A tyrosine on a strand of the target, a bacterial PqqD family protein, marks the site of interest, beside a helix that mixes hydrophobic and charged side chains. The binder is a nanobody of 123 residues. All structures and outcomes here come from computation, so real binding may differ.

Target sequence: MRILKLSDNVSLKQYQEKYMLFDNLNGNIYKLNRLSYEILLLCDGKSTDEDIINNIINNFAVSTEKAAKDFDDIINTLLDKHYVLNII

Starting nanobody: QVQLVESGGGLVQAGGSLRLSCAASGRTFSIKVMGWFRQAPGKERESVAAISRSGFMTHYADSVKGRFTISRDNSKNTVYLQMNSLKPEDTAVYYCAASRGYGFVRESYYDYWGQGTQVTVSS

Modelled complex:
Amino acid sequence: MRILKLSDNVSLKQYQEKYMLFDNLNGNIYKLNRLSYEILLLCDGKSTDEDIINNIINNFAVSTEKAAKDFDDIINTLLDKHYVLNII
Amino acid sequence: QVQLVESGGGLVQAGGSLRLSCAASGRTFSIKVMGWFRQAPGKERESVAAISRSGFMTHYADSVKGRFTISRDNSKNTVYLQMNSLKPEDTAVYYCAASRGYGFVRESYYDYWGQGTQVTVSS
Repeated sequence: MRILKLSDNVSLKQYQEKYMLFDNLNGNIYKLNRLSYEILLLCDGKSTDEDIINNIINNFAVSTEKAAKDFDDIINTLLDKHYVLNII
Repeated sequence: QVQLVESGGGLVQAGGSLRLSCAASGRTFSIKVMGWFRQAPGKERESVAAISRSGFMTHYADSVKGRFTISRDNSKNTVYLQMNSLKPEDTAVYYCAASRGYGFVRESYYDYWGQGTQVTVSS
């Protein structure tokens, strides 16, 4: 079980259908898909992996199987880059 | 072991387009990020674009933003670089690279490299 929080060192930005993550420390700018952007908005330092997945499935017209698979790739990538933190 | 094979390079006039392909084979399940690098004569090799395994996250060099698009086809284990509005300054050998880690930009993050494909943009 993980409790996920967006790092204070990154910023999220949406402009129309473009979703971006800014690394405030090194200036890198990454383009995100909508699913990953929505997942990051749910990383509030209070929600578990399961809470976030269930929210995405309920509110984001994707299959349970695809959501879980994409969630793993998204979260493991962002944890490794320290853009998302596990606070426990 | 992973092998990467680039294709699609060639000669094109300025303003034209090219699509590069990179087919990955071998133990590809371990690959987390794939990217394109380029090296012009007399210059250091530089990052062009990178894409995560699911495609959810991409990075582009400032010099190519809005003109180049990286994408992937997981059914073919292939990554593409669509290059539009080509300029003579885009002339370089383009390399496909793959990483077992989650880094996008630095050359040192990448474990496997293709042989390179020449792109030449004439004025």

Numbering runs sequentially along each chain and follows no antibody scheme. The nanobody's CDR2 lies along the target strand carrying Y30, K31 and L32, and also meets the helix running from D73 to K81. From CDR3, Y102 rests on that helix and F104 on the target's Y30. Each round mutates the parent sequence, meaning the best design so far.

Round 1 mutates Y to S at position 102 and F to V at position 104, and in the modelled complex the variant binds far less favorably than the parent. Y102 lay against the target's N76, T77 and D80, and F104 against Y30. With both CDR3 rings replaced by small side chains, no reliable pose emerges, and the two effects cannot be separated.

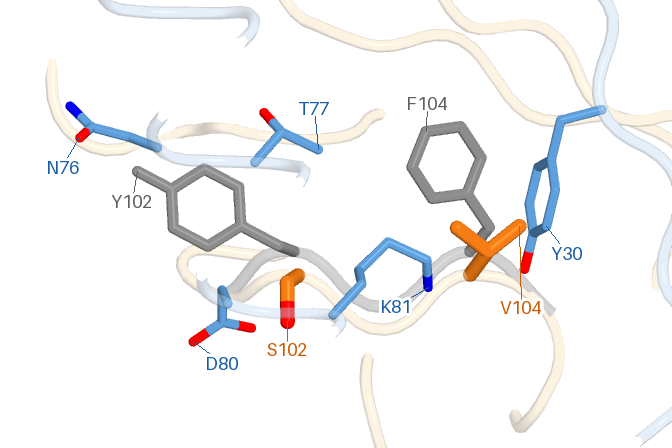
Y to S at position 102 and F to V at position 104, laid onto the parent's pose near Y30, N76, T77, D80 and K81, with old side chains gray, new ones orange and target residues blue. Only one of the repeated predictions is pictured each time, with dashes for its possible hydrogen bonds; some don't hold up in repeat predictions, and the text doesn't count them.

Round 2 takes F to E at position 104, and predicted binding is judged much worse. A carboxylate replaces the ring that lay on the target's Y30, and the nanobody has no dependable placement. Losing this ring alone appears enough to unsettle the complex.

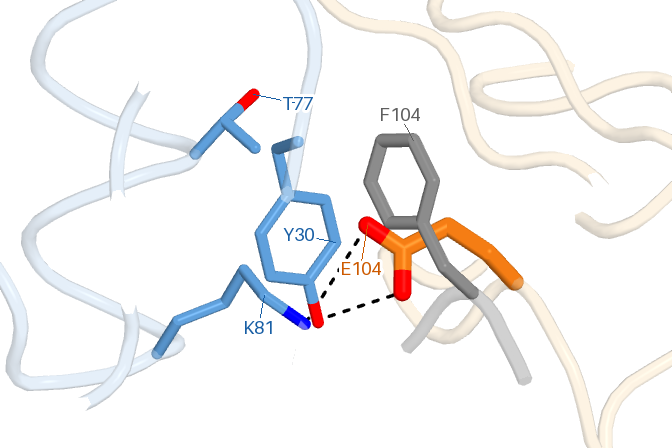
F to E at position 104, with the target's Y30, T77 and K81.

In round 3, R to D at position 106 is a predicted improvement and enters the parent sequence. Neither side chain holds a steady contact with the target, but the nanobody's F104 now reaches the target's K81. The charge reversal may act indirectly, through the shape of CDR3 or the nanobody's overall charge.

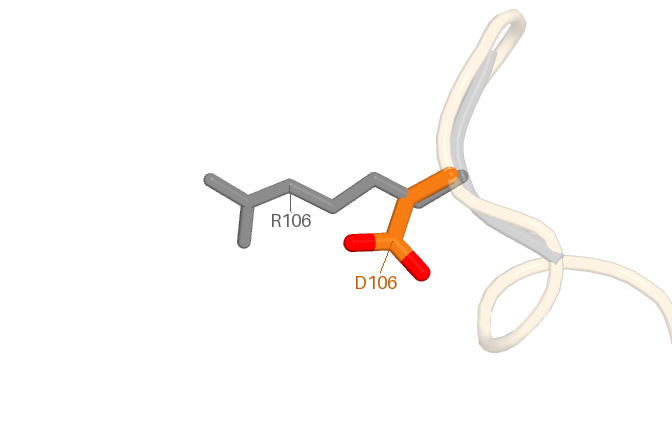
R to D at position 106, with no target residue close enough to draw.

Following T to E at position 58 in round 4, the target is expected to be bound better, and the mutation is carried forward. This CDR2 residue keeps its backbone hydrogen bond with the target's K31, and the longer side chain now also lies against that lysine. Opposite charges probably help, although no salt bridge is seen.

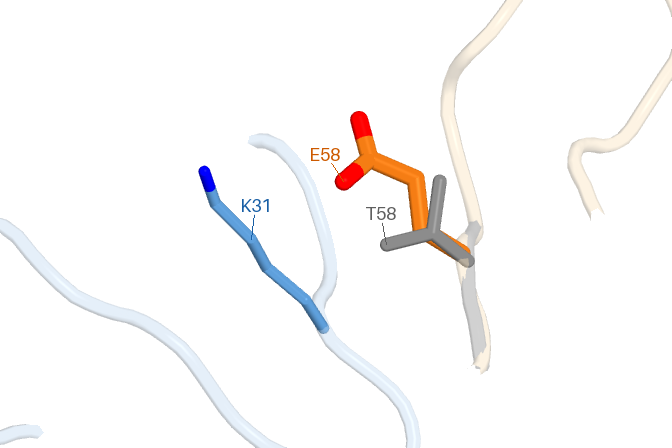
T to E at position 58, beside the target's K31.

Round 5 introduces S to Y at position 54 and M to F at position 57, which sharply lowers predicted affinity. S54 hydrogen-bonded to the target's D73, while M57 nestled among Y30, L32, L78, K81 and Y83. The variant finds no convincing pose. Either ring could be too bulky for its place in CDR2.

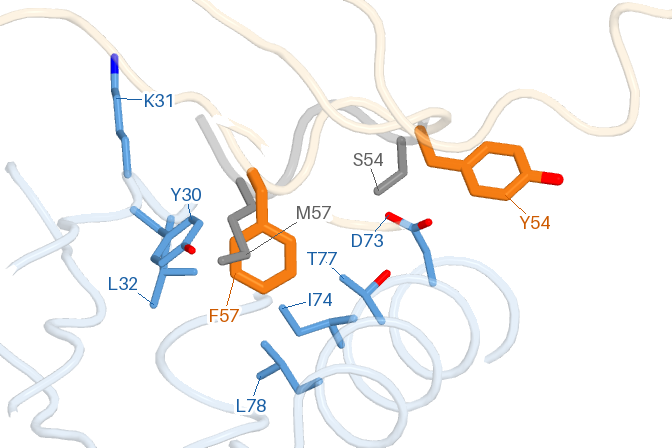
S to Y at position 54 and M to F at position 57, with target residues including Y30, L32, D73 and L78.

Round 6, F to D at position 104, is a drop, with far weaker computed binding. The aspartate looks well employed, hydrogen-bonding to the target's Y30 and forming a salt bridge with K81. However, the ring is gone, and the nanobody's F56 loses touch with L32 and D73. Exposed polar pairs compete with water and probably cannot repay the lost aromatic surface.

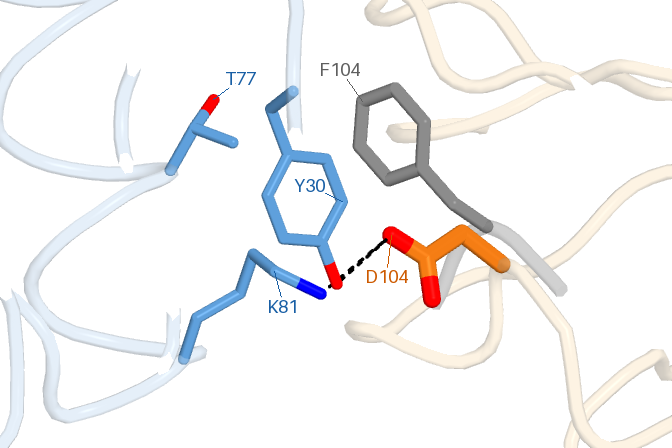
F to D at position 104, with the target's Y30, T77 and K81.

Round 7 pairs R to K at position 53 with F to L at position 56, and the modelled variant binds far less favorably. R53 only grazed the target's D73, and K53 makes no lasting contact. F56 filled a pocket lined by L32, S36, D73, I74, T77 and L78, with a backbone hydrogen bond to N33, whereas L56 touches only D70. The nanobody's S54 also loses its bonds to D73. The vacated pocket is the likelier cause, though the mutations come together.

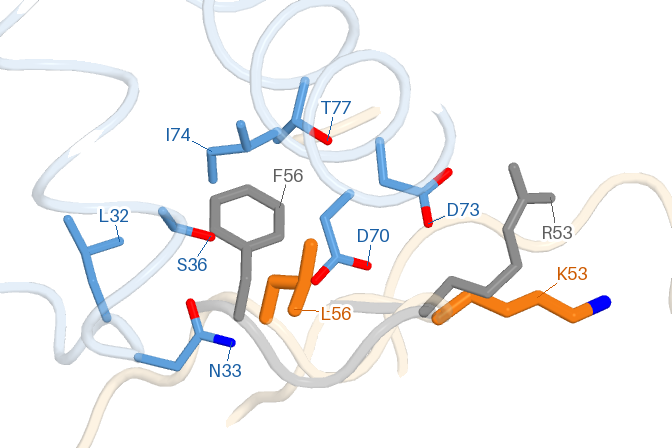
R to K at position 53 and F to L at position 56, with target residues including L32, N33, D70, D73 and I74.

For S to D at position 52 in round 8, computed binding is judged much worse. The CDR2 serine sat just within reach of the target's D73, and the variant has no trustworthy pose. Repulsion between two nearby carboxylates is a plausible reason.

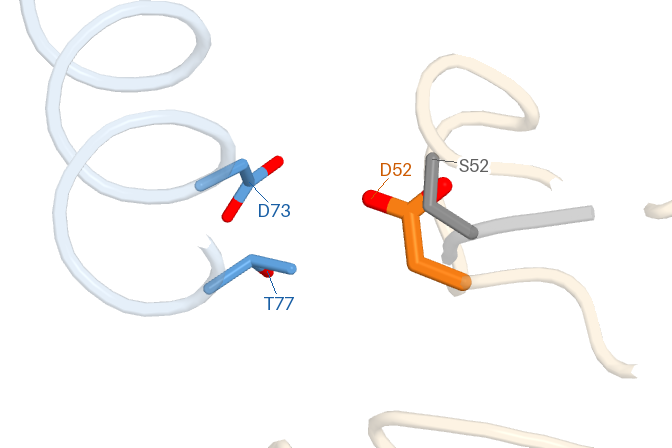
S to D at position 52, near the target's D73 and T77.

In round 9, I to L at position 31 with Y to N at position 102 is a predicted improvement, and both join the parent sequence. Position 31, in CDR1, has no steady target contact either way. Where Y102 only rested on the helix, N102 hydrogen-bonds to D80, makes a backbone hydrogen bond to K81, and sits against T77 and K81. CDR2 gives up some contact with D73. The new bonds may explain the gain, but a contribution from L31 remains possible.

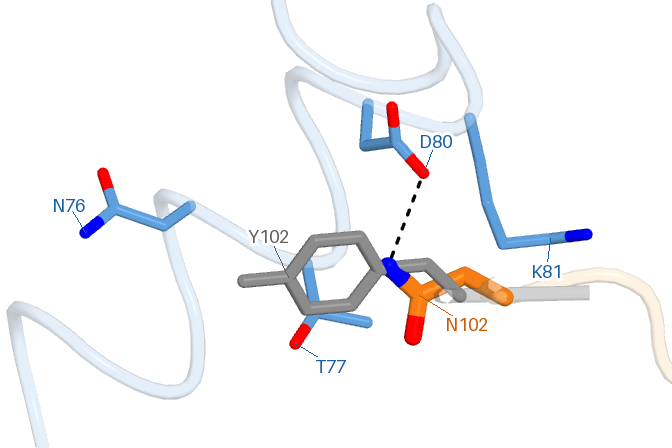
Y to N at position 102, with the target's N76, T77, D80 and K81.

Following S to T at position 54 and N to Y at position 102 in round 10, the target is expected to be bound less well. T54 engages the target's D73 more fully than the serine does, while the restored tyrosine returns to N76, T77 and D80 without the asparagine's hydrogen bonds. This fits a preference for N102, although the threonine's own effect is unknown.

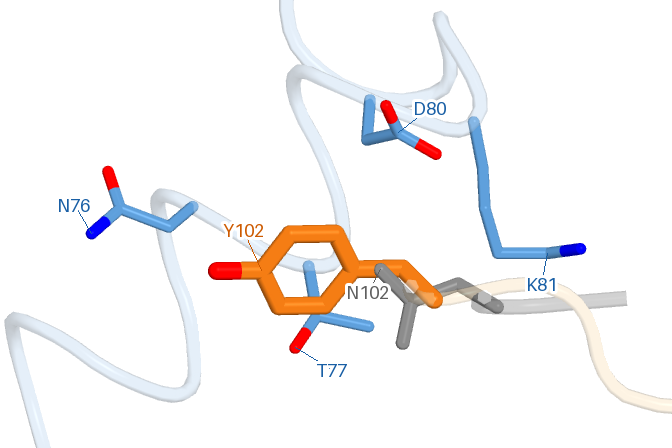
N to Y at position 102, with the target's N76, T77, D80 and K81.

Introducing M to D at position 57 in round 11 greatly lowers predicted affinity. The methionine occupied a largely hydrophobic recess formed by the target's Y30, L32, L78, K81 and Y83, and no credible pose remains without it. A short, charged side chain would fill this space poorly and be costly to bury.

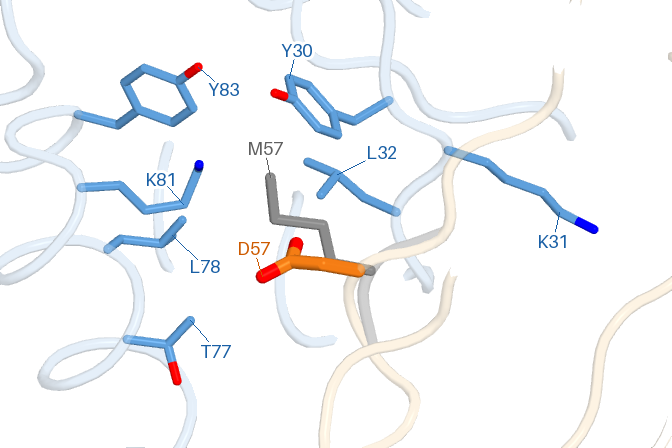
M to D at position 57, laid onto the parent's pose among target residues including Y30, L32, L78, K81 and Y83.

Round 12, F to M at position 56, is set aside, as modelled binding is far worse. The backbone bond to the target's N33 survives, but the side chain lies against N33, D70, D73 and I74, leaving L32, S36, T77 and L78. Hydrophobicity alone does not seem to hold a residue in this pocket.

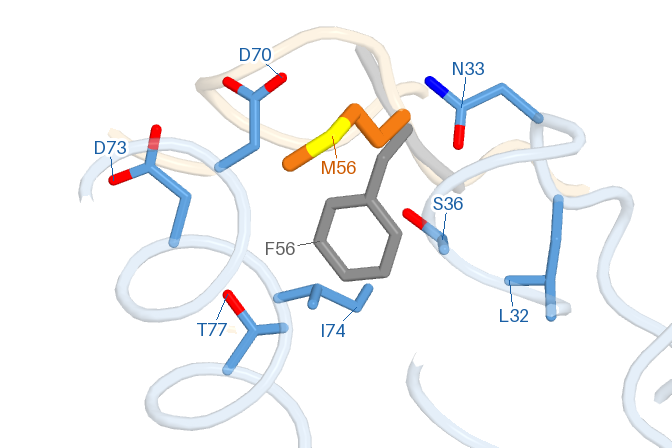
F to M at position 56, with target residues including L32, N33, D70, D73 and I74.

With I in place of F at position 56 in round 13, the modelled complex is again far less favorable. Isoleucine keeps the backbone bond and touches the target's N33, D73 and I74, but misses L32 and L78. The neighboring M57 also loses the target's Y83. A branched side chain apparently cannot match the reach of a flat ring.

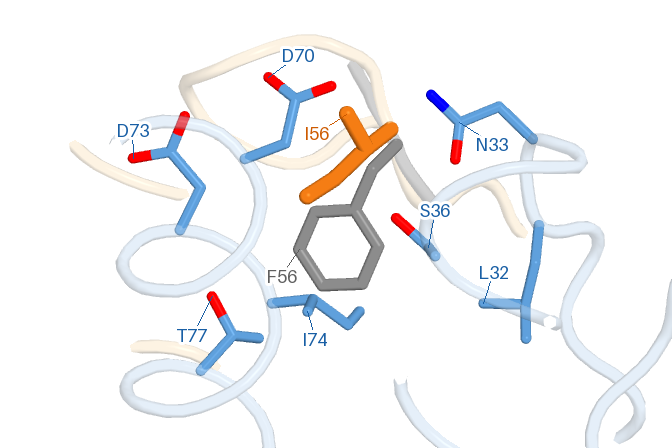
F to I at position 56, with target residues including L32, N33, D73, I74 and L78.

Round 14 takes N to Q at position 102, and predicted binding is judged worse. The longer amide bonds to the backbone of the target's D80 and still touches K81, but loses T77 and the backbone bond to K81. The nanobody's K32 gains a salt bridge with D80, while F56 and M57 slip from L32 and Y83, respectively. One extra methylene seems to disturb the fit.

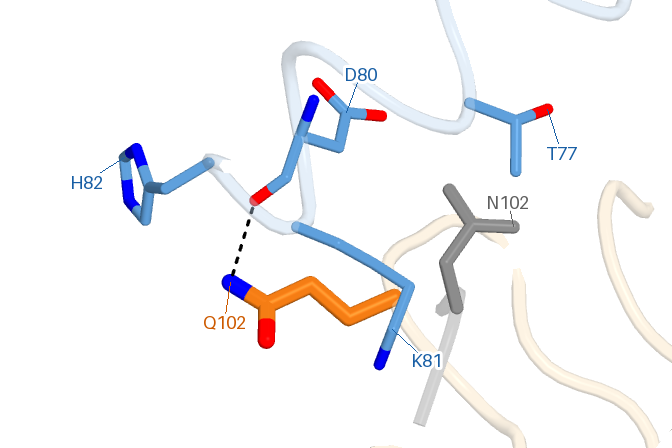
N to Q at position 102, with the target's T77, D80, K81 and H82.

In round 15, H to Y at position 59 is a neutral change for predicted binding, so the parent keeps its histidine. Both rings lie on the target's Y30, and tyrosine also reaches N28 without evident benefit. This edge of CDR2 appears to accept either.

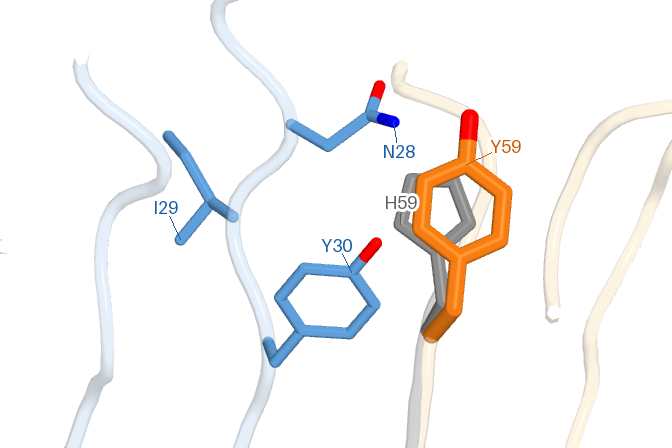
H to Y at position 59, beside the target's N28, I29 and Y30.

Following F to V at position 104 and V to F at position 105 in round 16, the target is expected to be bound far less well. V104 holds no steady contact, while F105, replacing a valine that merely brushed the target's N28, takes over Y30 and K81. The nanobody's N102 loses K81, and M57 loses Y83. Supplying the ring from the next position may shift CDR3 at its neighbors' expense.

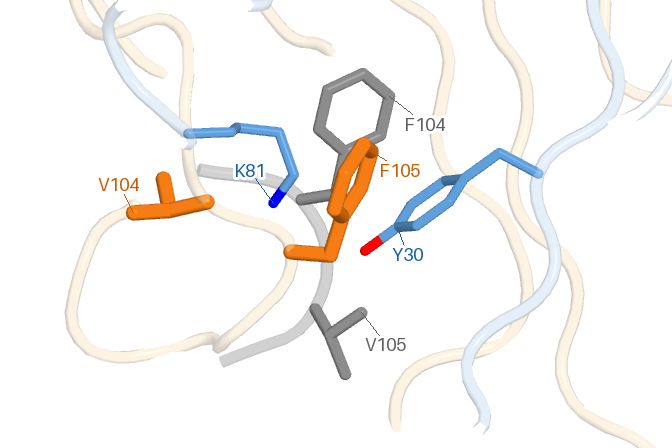
F to V at position 104 and V to F at position 105, with the old binder laid onto the new pose near Y30 and K81.

Introducing E to L at position 58 in round 17 lowers predicted affinity. Leucine keeps both the backbone bond and the side-chain contact with the target's K31, though the nanobody's F56 loses L32. Since glutamate outperforms both threonine and leucine, its negative charge probably matters beside this lysine.

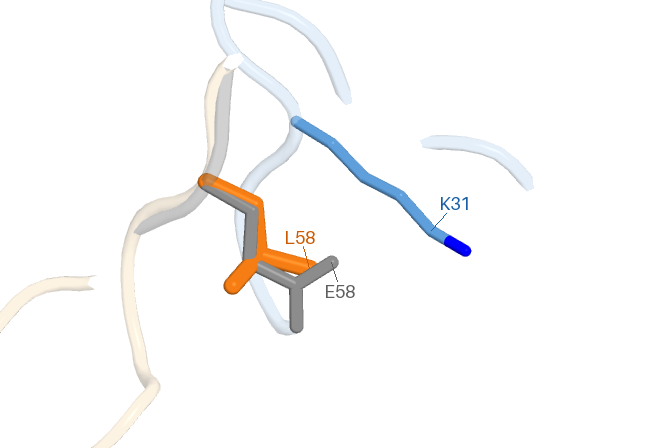
E to L at position 58, beside the target's K31.

Round 18, F to Y at position 56, is a drop, with much poorer computed binding. Tyrosine retains the N33 backbone bond and adds hydrogen bonds to the target's T77 and the backbone of D73, but no longer reaches L32, S36 or L78. The nanobody's N102 also loses K81. The hydroxyl seems to keep the ring from seating in the pocket.

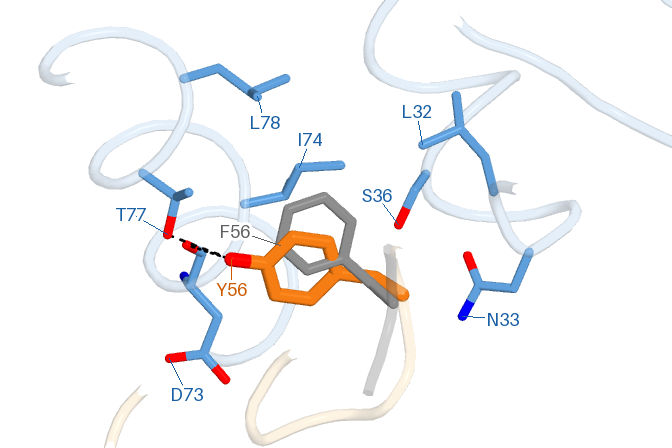
F to Y at position 56, with target residues including L32, D73, I74, T77 and L78.

Round 19 mutates N to G at position 102, and the modelled variant binds less favorably. Glycine only skims the target's D80 and K81, and the asparagine's hydrogen bonds vanish. The nanobody's K32 again pairs with D80, but F56 and M57 both lose contacts, suggesting that N102 helps steady the wider interface.

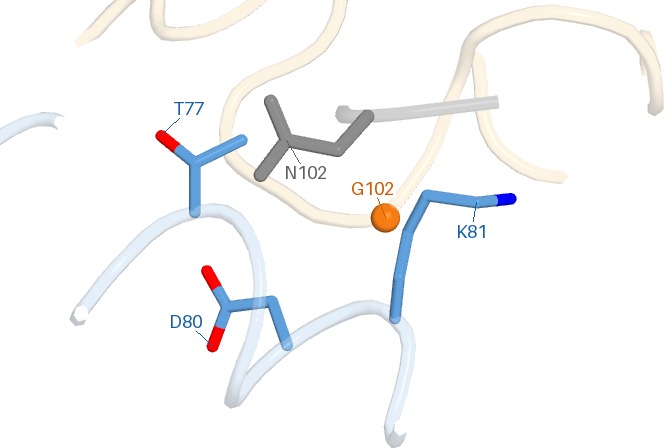
N to G at position 102, with the target's T77, D80 and K81.

The best design is the parent sequence from round 9, carrying L31, E58, N102 and D106. It is predicted to bind far better than the starting nanobody, with a confidently modelled interface.

Final nanobody: QVQLVESGGGLVQAGGSLRLSCAASGRTFSLKVMGWFRQAPGKERESVAAISRSGFMEHYADSVKGRFTISRDNSKNTVYLQMNSLKPEDTAVYYCAASRGNGFVDESYYDYWGQGTQVTVSS

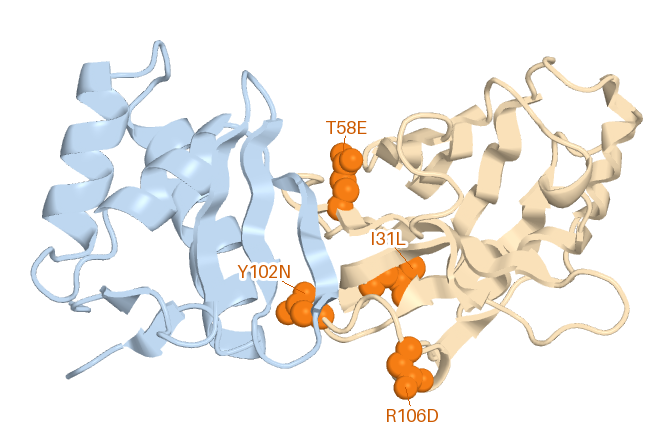
The whole final complex, with the target pale blue, the binder pale orange and side chains that differ from the start as orange spheres.

The predictions favor a binder that runs CDR2 along the target's strand, with backbone bonds to K31 and N33, and fills the hydrophobic space between strand and helix. That takes phenylalanine at position 56, against L32, I74 and L78, and a flexible nonpolar methionine at 57. Phenylalanine at 104 covers the target's Y30 and K81. Around this core, the predictions favor an acidic residue at 58 beside K31, a short amide at 102 for D80 and K81, and small uncharged residues at 52 and 54 near D73. Position 59 accepts histidine or tyrosine, and aspartate is preferred to arginine at 106, away from the target.

The changes to avoid, by these predictions, are acids at 52, 57 or 104, moving the ring from 104 to 105, and even conservative substitutes for F56. Extra hydrogen bonds and salt bridges do not appear to compensate when the hydrophobic core loses its fit.